Scientist: A tyrosine sits between two cysteines in the CPYC motif of our target, a glutaredoxin domain-containing protein. The binder is an antibody Fv, numbered sequentially along each chain.

The target is: MTNVATVYSTTTCPYCTMMKNYLTEQNIEFEEVLLTTEEEKKKLVEETGQMGVPQTKLNGKWILGFNPEAVQEALKG

The starting design is: VH: EVQLVQSGAEVKKPGSSVKVSCKASGGFDSDDIISWVRQAPGQGLEWMGGILPVLDKANYAQKFQGRVTITADESTSTAYMELSSLRSEDTAVYYCAREDIFEPYVSSWGQGTLVTVSS VL: NFMLTQPHSVSESPGKTVTISCTRSSGNIRNYFVYWYQQRPGSAPTTVIYRNDLRSSGVPDRFSGSIDSSSNSASLTISGLKTEDEADYYCQSEDFRVNELVFGGGTKLTVL

Modelled complex:
């Protein structure tokens, strides 16, 4: 099973950049969903109950912000 | 520069509630979070919770869960914090604070509202 | 959860340099931004440093921020101290696990 993350981000987001760099360093494949509309941001918050970015979905788990420990825990899965 | 203007000081009795307002003079941006931070006399800053007005979505510090309600009215660009079941330990200056949903720090502060809880 | 620990007070003479520490209790401080707020007596706080080392608009360049991974701490350094710098200073980070802002306990700076 390939671990593929989905990183929800915006165009100016320092923690998003940190998360993407970390996933790359860990050889975790990911796709980026760039939030460009209010509807997209609203849907993310409604689904996760969490405000802010990045929000990363990995192995069915949501990770708020830059959190290497949470990424490693999600990989155990 | 957007200013946050709060309602005036209040004196309350134990067991009552208080509702403090915070008006964003330049309006709310869609990415604004309005949060609330209190400071008891001689004490440090304590985050209480915040709201994303565009979604009417609030998040609360665990310590205040169940006693605090944070709301916003986009039409008046005003956020509110209501704290119930007041005790003397709730005597504090209550600040509203502007955060950006995408950068979690306080970029601007309201002037503060003193709430005194005394019998 | 994590805590941010600051010295209760520091003091130094005008013209000198002071450093206020902010030690993170768990998690690597390099992974999280640190923000600094100044609160003069009787006033609301103002933001002076964001993202570890960036000054807010209007903040003099004698204010600087830094991170030290070996001590797991952030520092606010004020050089060329002026009496107007006498204030309480708070560090802050976000706890992403519970979506809360965490403030340090605050440091009273006295300029003698």
């Amino acid at each position: 099973m390939t671990n593929v993350a989905t990183v929800y981000s915006t165009t100016t987001c320092p923690y998003c950049t940190m998360m993407k760099n970390y996933l790359t360093e860990q050889n975790i494949e990911f796709e980026e969903v760039l939030l460009t509309t209010e509807e997209e941001k609203k849907k993310l918050v409604e689904e996760t109950g969490q405000m802010g970015v990045p929000q990363t979905k990995l192995n069915g788990k949501w990770i708020l912000g830059f959190n290497p420990e949470a990424v490693q825990e999600a990989l155990k899965g | 520069e957007v200013q946050l203007v709060q309602s005036g000081a209040e004196v309350k009795k134990p067991g009552s509630s208080v509702k403090v307002s915070c008006k964003a003079s330049g309006g709310f941006d869609s990415d604004d979070i309005i949060s609330w931070v209190r400071q008891a006399p001689g004490q440090g800053l304590e985050w209480m919770g915040g709201i994303l007005p565009v979604l009417d979505k609030a998040n609360y510090a665990q310590k205040f869960q169940g006693r605090v309600t944070i709301t916003a009215d986009e039409s008046t660009s005003t956020a509110y914090m209501e704290l119930s079941s007041l005790r003397s330990e709730d005597t504090a200056v209550y600040y509203c604070a502007r955060e950006d949903i995408f950068e979690p720090y306080v970029s601007s502060w309201g002037q503060g509202t003193l709430v005194t809880v005394s019998s | 959860n994590f805590m941010l620990t600051q010295p209760h007070s520091v003091s130094e003479s005008p013209g000198k340099t002071v450093t206020i520490s902010c030690t993170r209790s768990s998690g690597n401080i390099r992974n999280y931004f640190v923000y600094w707020y100044q609160q003069r007596p009787g006033s609301a706080p103002t933001t002076v440093i964001y993202r570890n080392d960036l000054r807010s608009s209007g903040v003099p360049d004698r204010f600087s921020g830094s991170i030290d991974s070996s001590s797991n701490s952030a520092s606010l350094t004020i050089s060329g101290l002026k009496t107007e710098d006498e204030a309480d200073y708070y560090c802050q980070s976000e706890d992403f696990r519970v979506n809360e802002l965490v403030f340090g306990g605050g440091t009273k700076l006295t300029v003698l």

Colleague: All structures and binding effects here are computed predictions, not measurements.

Scientist: Does the heavy-chain D31Y design retain less affinity than the start?

Colleague: Yes, it is predicted to retain far less. The aspartate forms a salt bridge with target K41, despite the like charge of target E38 nearby. Tyrosine gives up that charge pairing, a plausible cause, but the complex cannot be placed reliably.

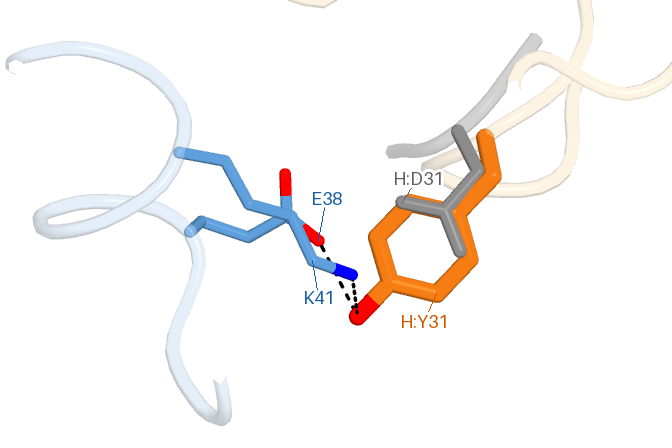
Heavy-chain D31Y beside target E38 and K41, with the old side chain gray, the new one orange and target residues blue. In every panel, a dashed line is a polar contact in that particular model; the text counts only contacts that most of the models share.

Scientist: Tell me whether heavy-chain L55A leaves binding better or worse.

Colleague: Far better, by prediction, and it becomes the incumbent, the design we build on. Alanine in this CDR-H2 position still rests against the target helix at K42 and V45. The smaller side chain may let its neighbours settle differently: heavy-chain S30 switches its hydrogen bond from target E38 to K41, while heavy-chain V54 meets E38 and heavy-chain I101 meets K41.

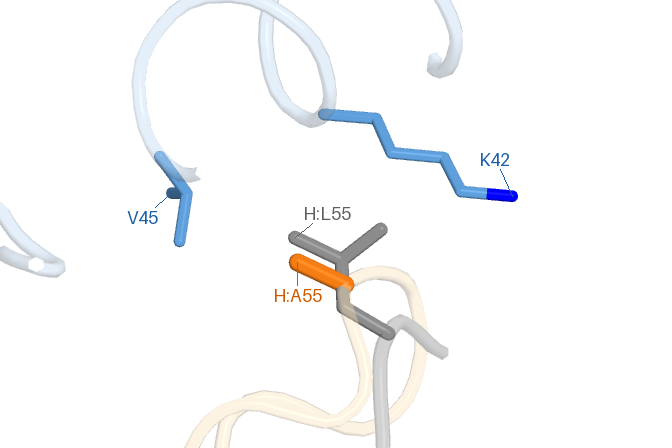
Heavy-chain L55A with target K42 and V45.

Scientist: Is it a worse binder after heavy-chain I33T?

Colleague: Yes, modelled binding is much worse. Isoleucine in CDR-H1 lies against target M51, which the shorter, more polar threonine only grazes. Other residues pick up M51, but apparently cannot make up for that hydrophobic contact and those lost at target K41 and K42.

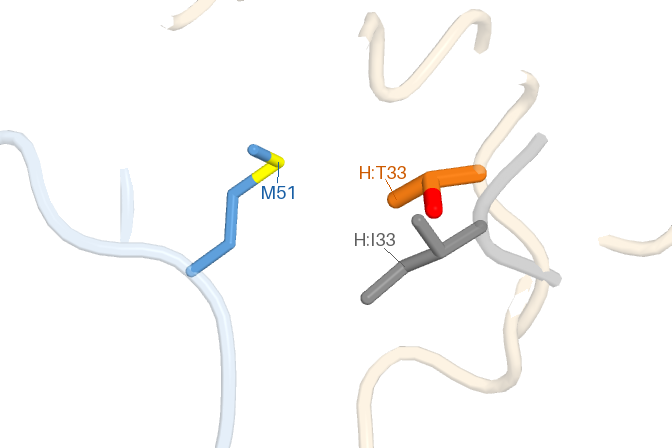
Heavy-chain I33T with target M51.

Scientist: Would you expect heavy-chain S30K and I101L together to loosen the hold?

Colleague: Yes, the predicted hold loosens greatly. Lysine loses serine's hydrogen bond to target K41 and brings a like charge into its neighbourhood. Leucine contacts target K41 and M51, but the backbone hydrogen bond from position 101 to target V53 disappears. Either mutation could be responsible.

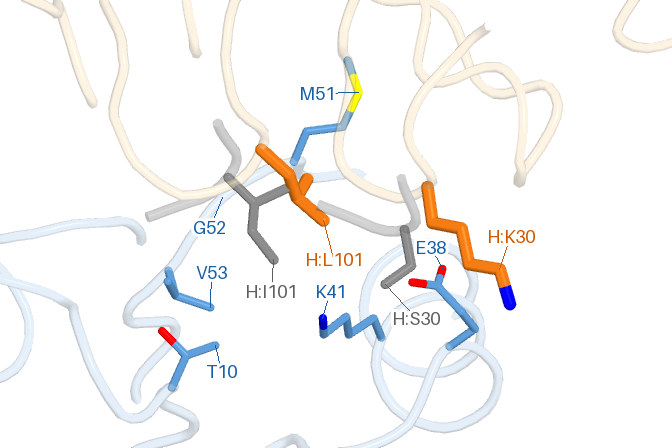
Heavy-chain S30K and I101L with target T10, E38, K41, M51, G52 and V53.

Scientist: Is the binder improved by light-chain R97T?

Colleague: It appears not; computed binding hardly changes, so the incumbent stays. This CDR-L3 arginine has no consistent partner here, and threonine merely brushes target N67.

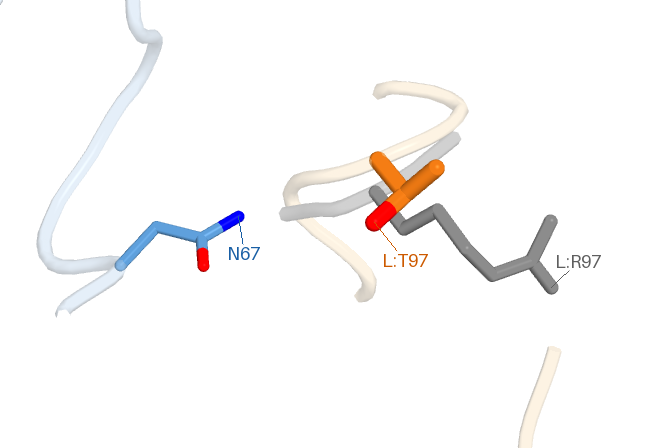
Light-chain R97T with target N67.

Scientist: Does heavy-chain V54N leave affinity intact?

Colleague: No, predicted affinity drops sharply. Valine sits against target E38, whereas polar asparagine only skims E38 and K42. The hydrogen bonds to target K41 and V53 also go, suggesting that the disturbance spreads beyond CDR-H2.

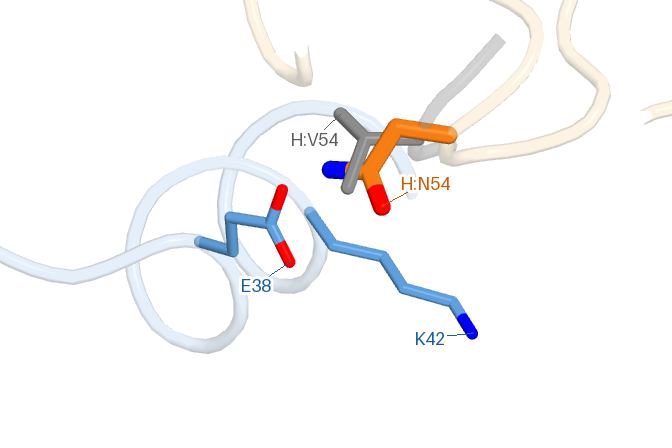
Heavy-chain V54N with target E38 and K42.

Scientist: Does a design with heavy-chain I51L and light-chain F96M retain less affinity than the incumbent?

Colleague: Yes, far less in the prediction. Heavy-chain I51 scarcely reaches target M51, while light-chain F96 covers target Y15, G65 and F66. Losing that ring is a reasonable suspect, but the mutations come together and yield no trustworthy structure to inspect.

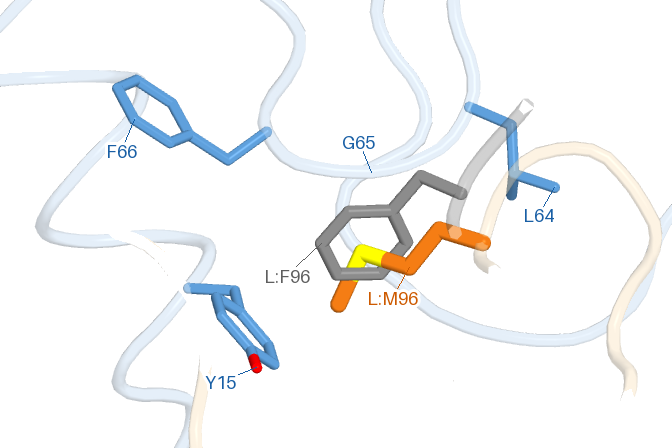
Light-chain F96M with target Y15, L64, G65 and F66.

Scientist: Tell me whether light-chain F96Y alone makes binding better or worse.

Colleague: Far worse, as modelled. Tyrosine keeps the ring and adds only a hydroxyl, which may lack room or a partner where phenylalanine meets the target. That remains an inference, because the binding geometry is again uncertain.

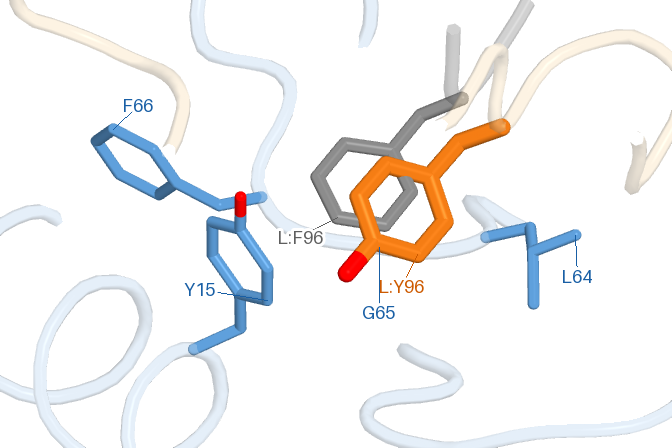
Light-chain F96Y with target Y15, L64, G65 and F66.

Scientist: Is it a worse binder after light-chain E94V?

Colleague: No, it is predicted to bind better, and this becomes the incumbent. The CDR-L3 glutamate makes no lasting target contact, whereas valine leans on target Y15. A small nonpolar side chain probably suits that aromatic ring better than a carboxylate does.

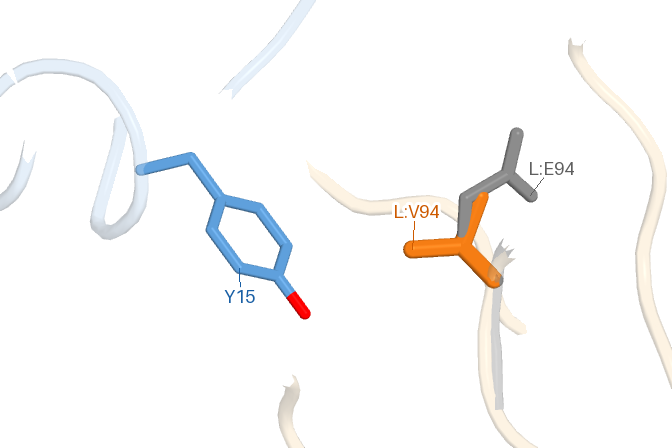
Light-chain E94V with target Y15.

Scientist: Would you expect heavy-chain F102G with light-chain Y32M to loosen the hold?

Colleague: No, the computed hold tightens, and both mutations join the incumbent. Phenylalanine presses on target T12 and C13, while glycine lightly touches these and T10, P14 and V53. Light-chain position 32 goes from grazing target Y15, F66, N67 and P68 to grazing Y15 alone. Heavy-chain N59, I101 and E103 gain contacts with target M51, G52 and P14, respectively, though I101 leaves K41. Less bulk may help CDR-H3 settle, but neither mutation can be credited separately.

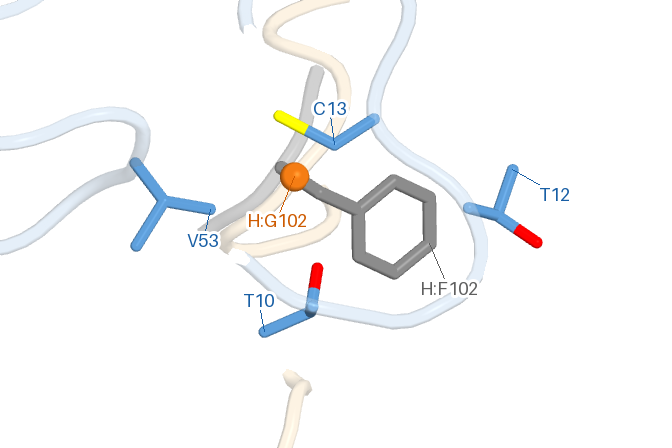
Heavy-chain F102G with target T10, T12, C13 and V53.

Scientist: Is the binder improved by light-chain R51V?

Colleague: It appears not; predicted binding is about level, and arginine stays. Both side chains reach target P14 from CDR-L2, which suggests that the proline needs a surface to rest on more than a charge.

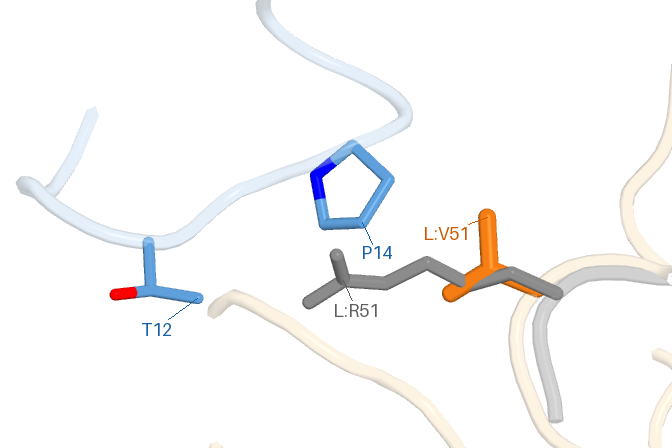
Light-chain R51V with target T12 and P14.

Scientist: Does light-chain R97A leave affinity intact?

Colleague: Yes, modelled affinity is intact, though the mutation is not kept. In the current incumbent, this arginine forms a salt bridge with target E69, and alanine makes no stable contact. The bridge seems to add little, perhaps because water competes for both charges.

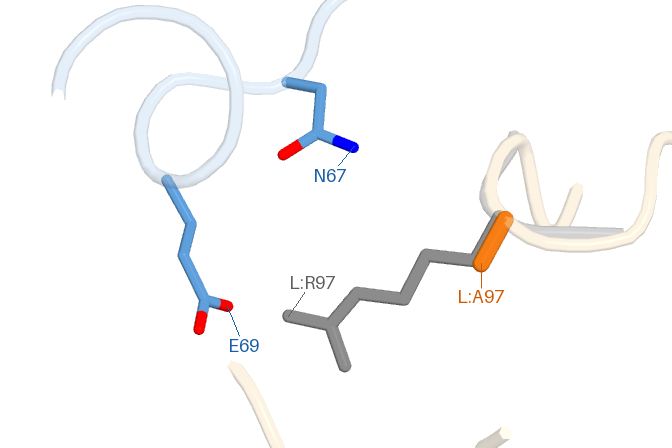
Light-chain R97A with target N67 and E69.

Scientist: Does the design with heavy-chain A55V and light-chain R97S retain less affinity?

Colleague: No, it is expected to retain about the same, so the incumbent stands. Valine keeps target K42 and V45 and adds K41, while serine gives up the bridge to target E69. Heavy-chain S30 and N59 lose some packing. The mutations may each be neutral, or may offset one another.

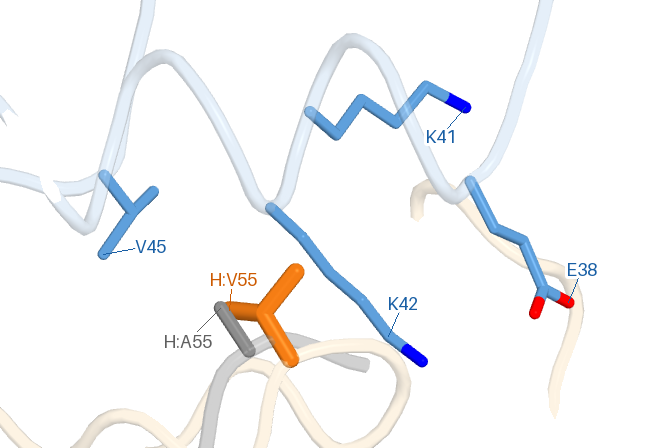
Heavy-chain A55V with target E38, K41, K42 and V45.

Scientist: Tell me whether heavy-chain D100T leaves binding better or worse.

Colleague: Neither; predicted binding looks about equal, and aspartate stays. It only brushes target T12 from CDR-H3, and threonine finds no regular partner, so there seems little to lose.

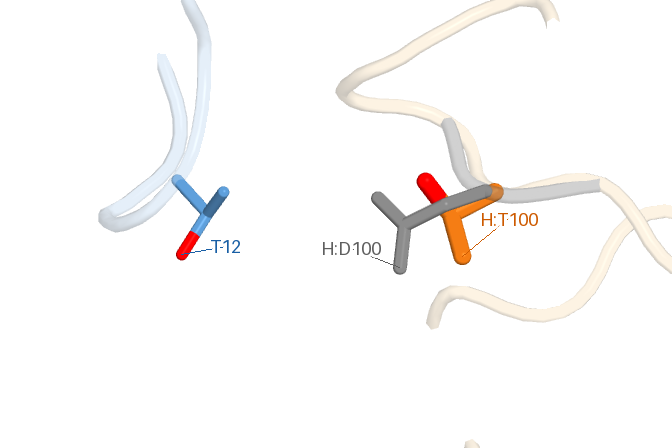
Heavy-chain D100T with target T12.

Scientist: Is it a worse binder after heavy-chain G50P and light-chain F33Y?

Colleague: No, computed binding is about the same, and neither is carried forward. Proline makes fuller contact with target M51 than glycine does. Tyrosine preserves phenylalanine's contacts with target P14, Y15 and M18, including the backbone hydrogen bond to Y15. Any gain may be balanced by losses elsewhere, including the hydrogen bond to target G49 and the bridge to E69.

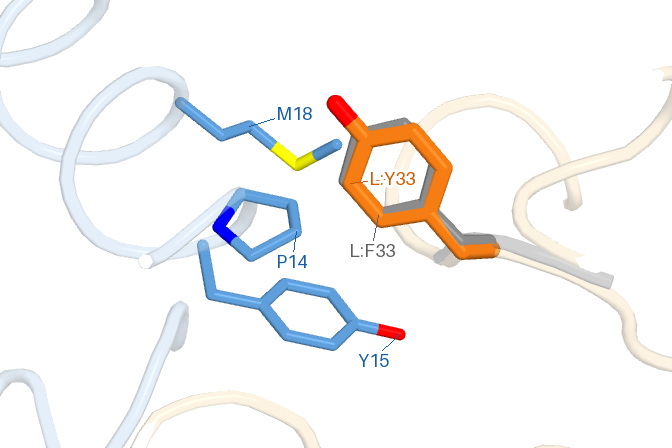
Light-chain F33Y with target P14, Y15 and M18.

Scientist: Which design ranks highest overall?

Colleague: The incumbent with heavy-chain L55A and F102G and light-chain Y32M and E94V. It is predicted to bind far better than the start, with a confidently modelled interface.

Its sequence is: VH: EVQLVQSGAEVKKPGSSVKVSCKASGGFDSDDIISWVRQAPGQGLEWMGGILPVADKANYAQKFQGRVTITADESTSTAYMELSSLRSEDTAVYYCAREDIGEPYVSSWGQGTLVTVSS VL: NFMLTQPHSVSESPGKTVTISCTRSSGNIRNMFVYWYQQRPGSAPTTVIYRNDLRSSGVPDRFSGSIDSSSNSASLTISGLKTEDEADYYCQSVDFRVNELVFGGGTKLTVL

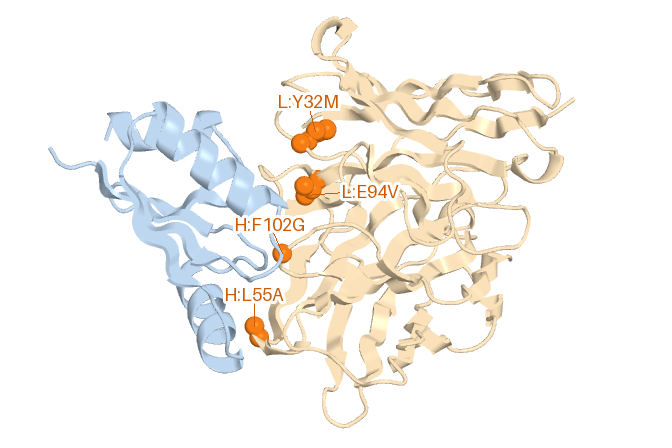
The whole final complex, with the target pale blue, the binder pale orange and side chains that differ from the start as orange spheres.

Scientist: What does this target want from a binder?

Colleague: The predictions favor nonpolar company for target Y15: on the light chain, phenylalanine at 96, valine at 94 and an aromatic ring at 33. Target M51 is held by heavy-chain I33, L52 and N59. Along the target helix from E38 to V45, they favor heavy-chain S30 and D31 as polar partners for K41, valine at 54, and a compact side chain at 55. They also favor keeping the backbone hydrogen bond from heavy-chain I101 to target V53, and glycine at heavy-chain 102 when paired with methionine at light-chain 32.

They disfavor tyrosine at heavy-chain 31 or light-chain 96, leucine at heavy-chain 55, and the polar replacements tried at heavy-chain 33 and 54. The charges at light-chain 51 and 97 and heavy-chain 100 each look dispensable.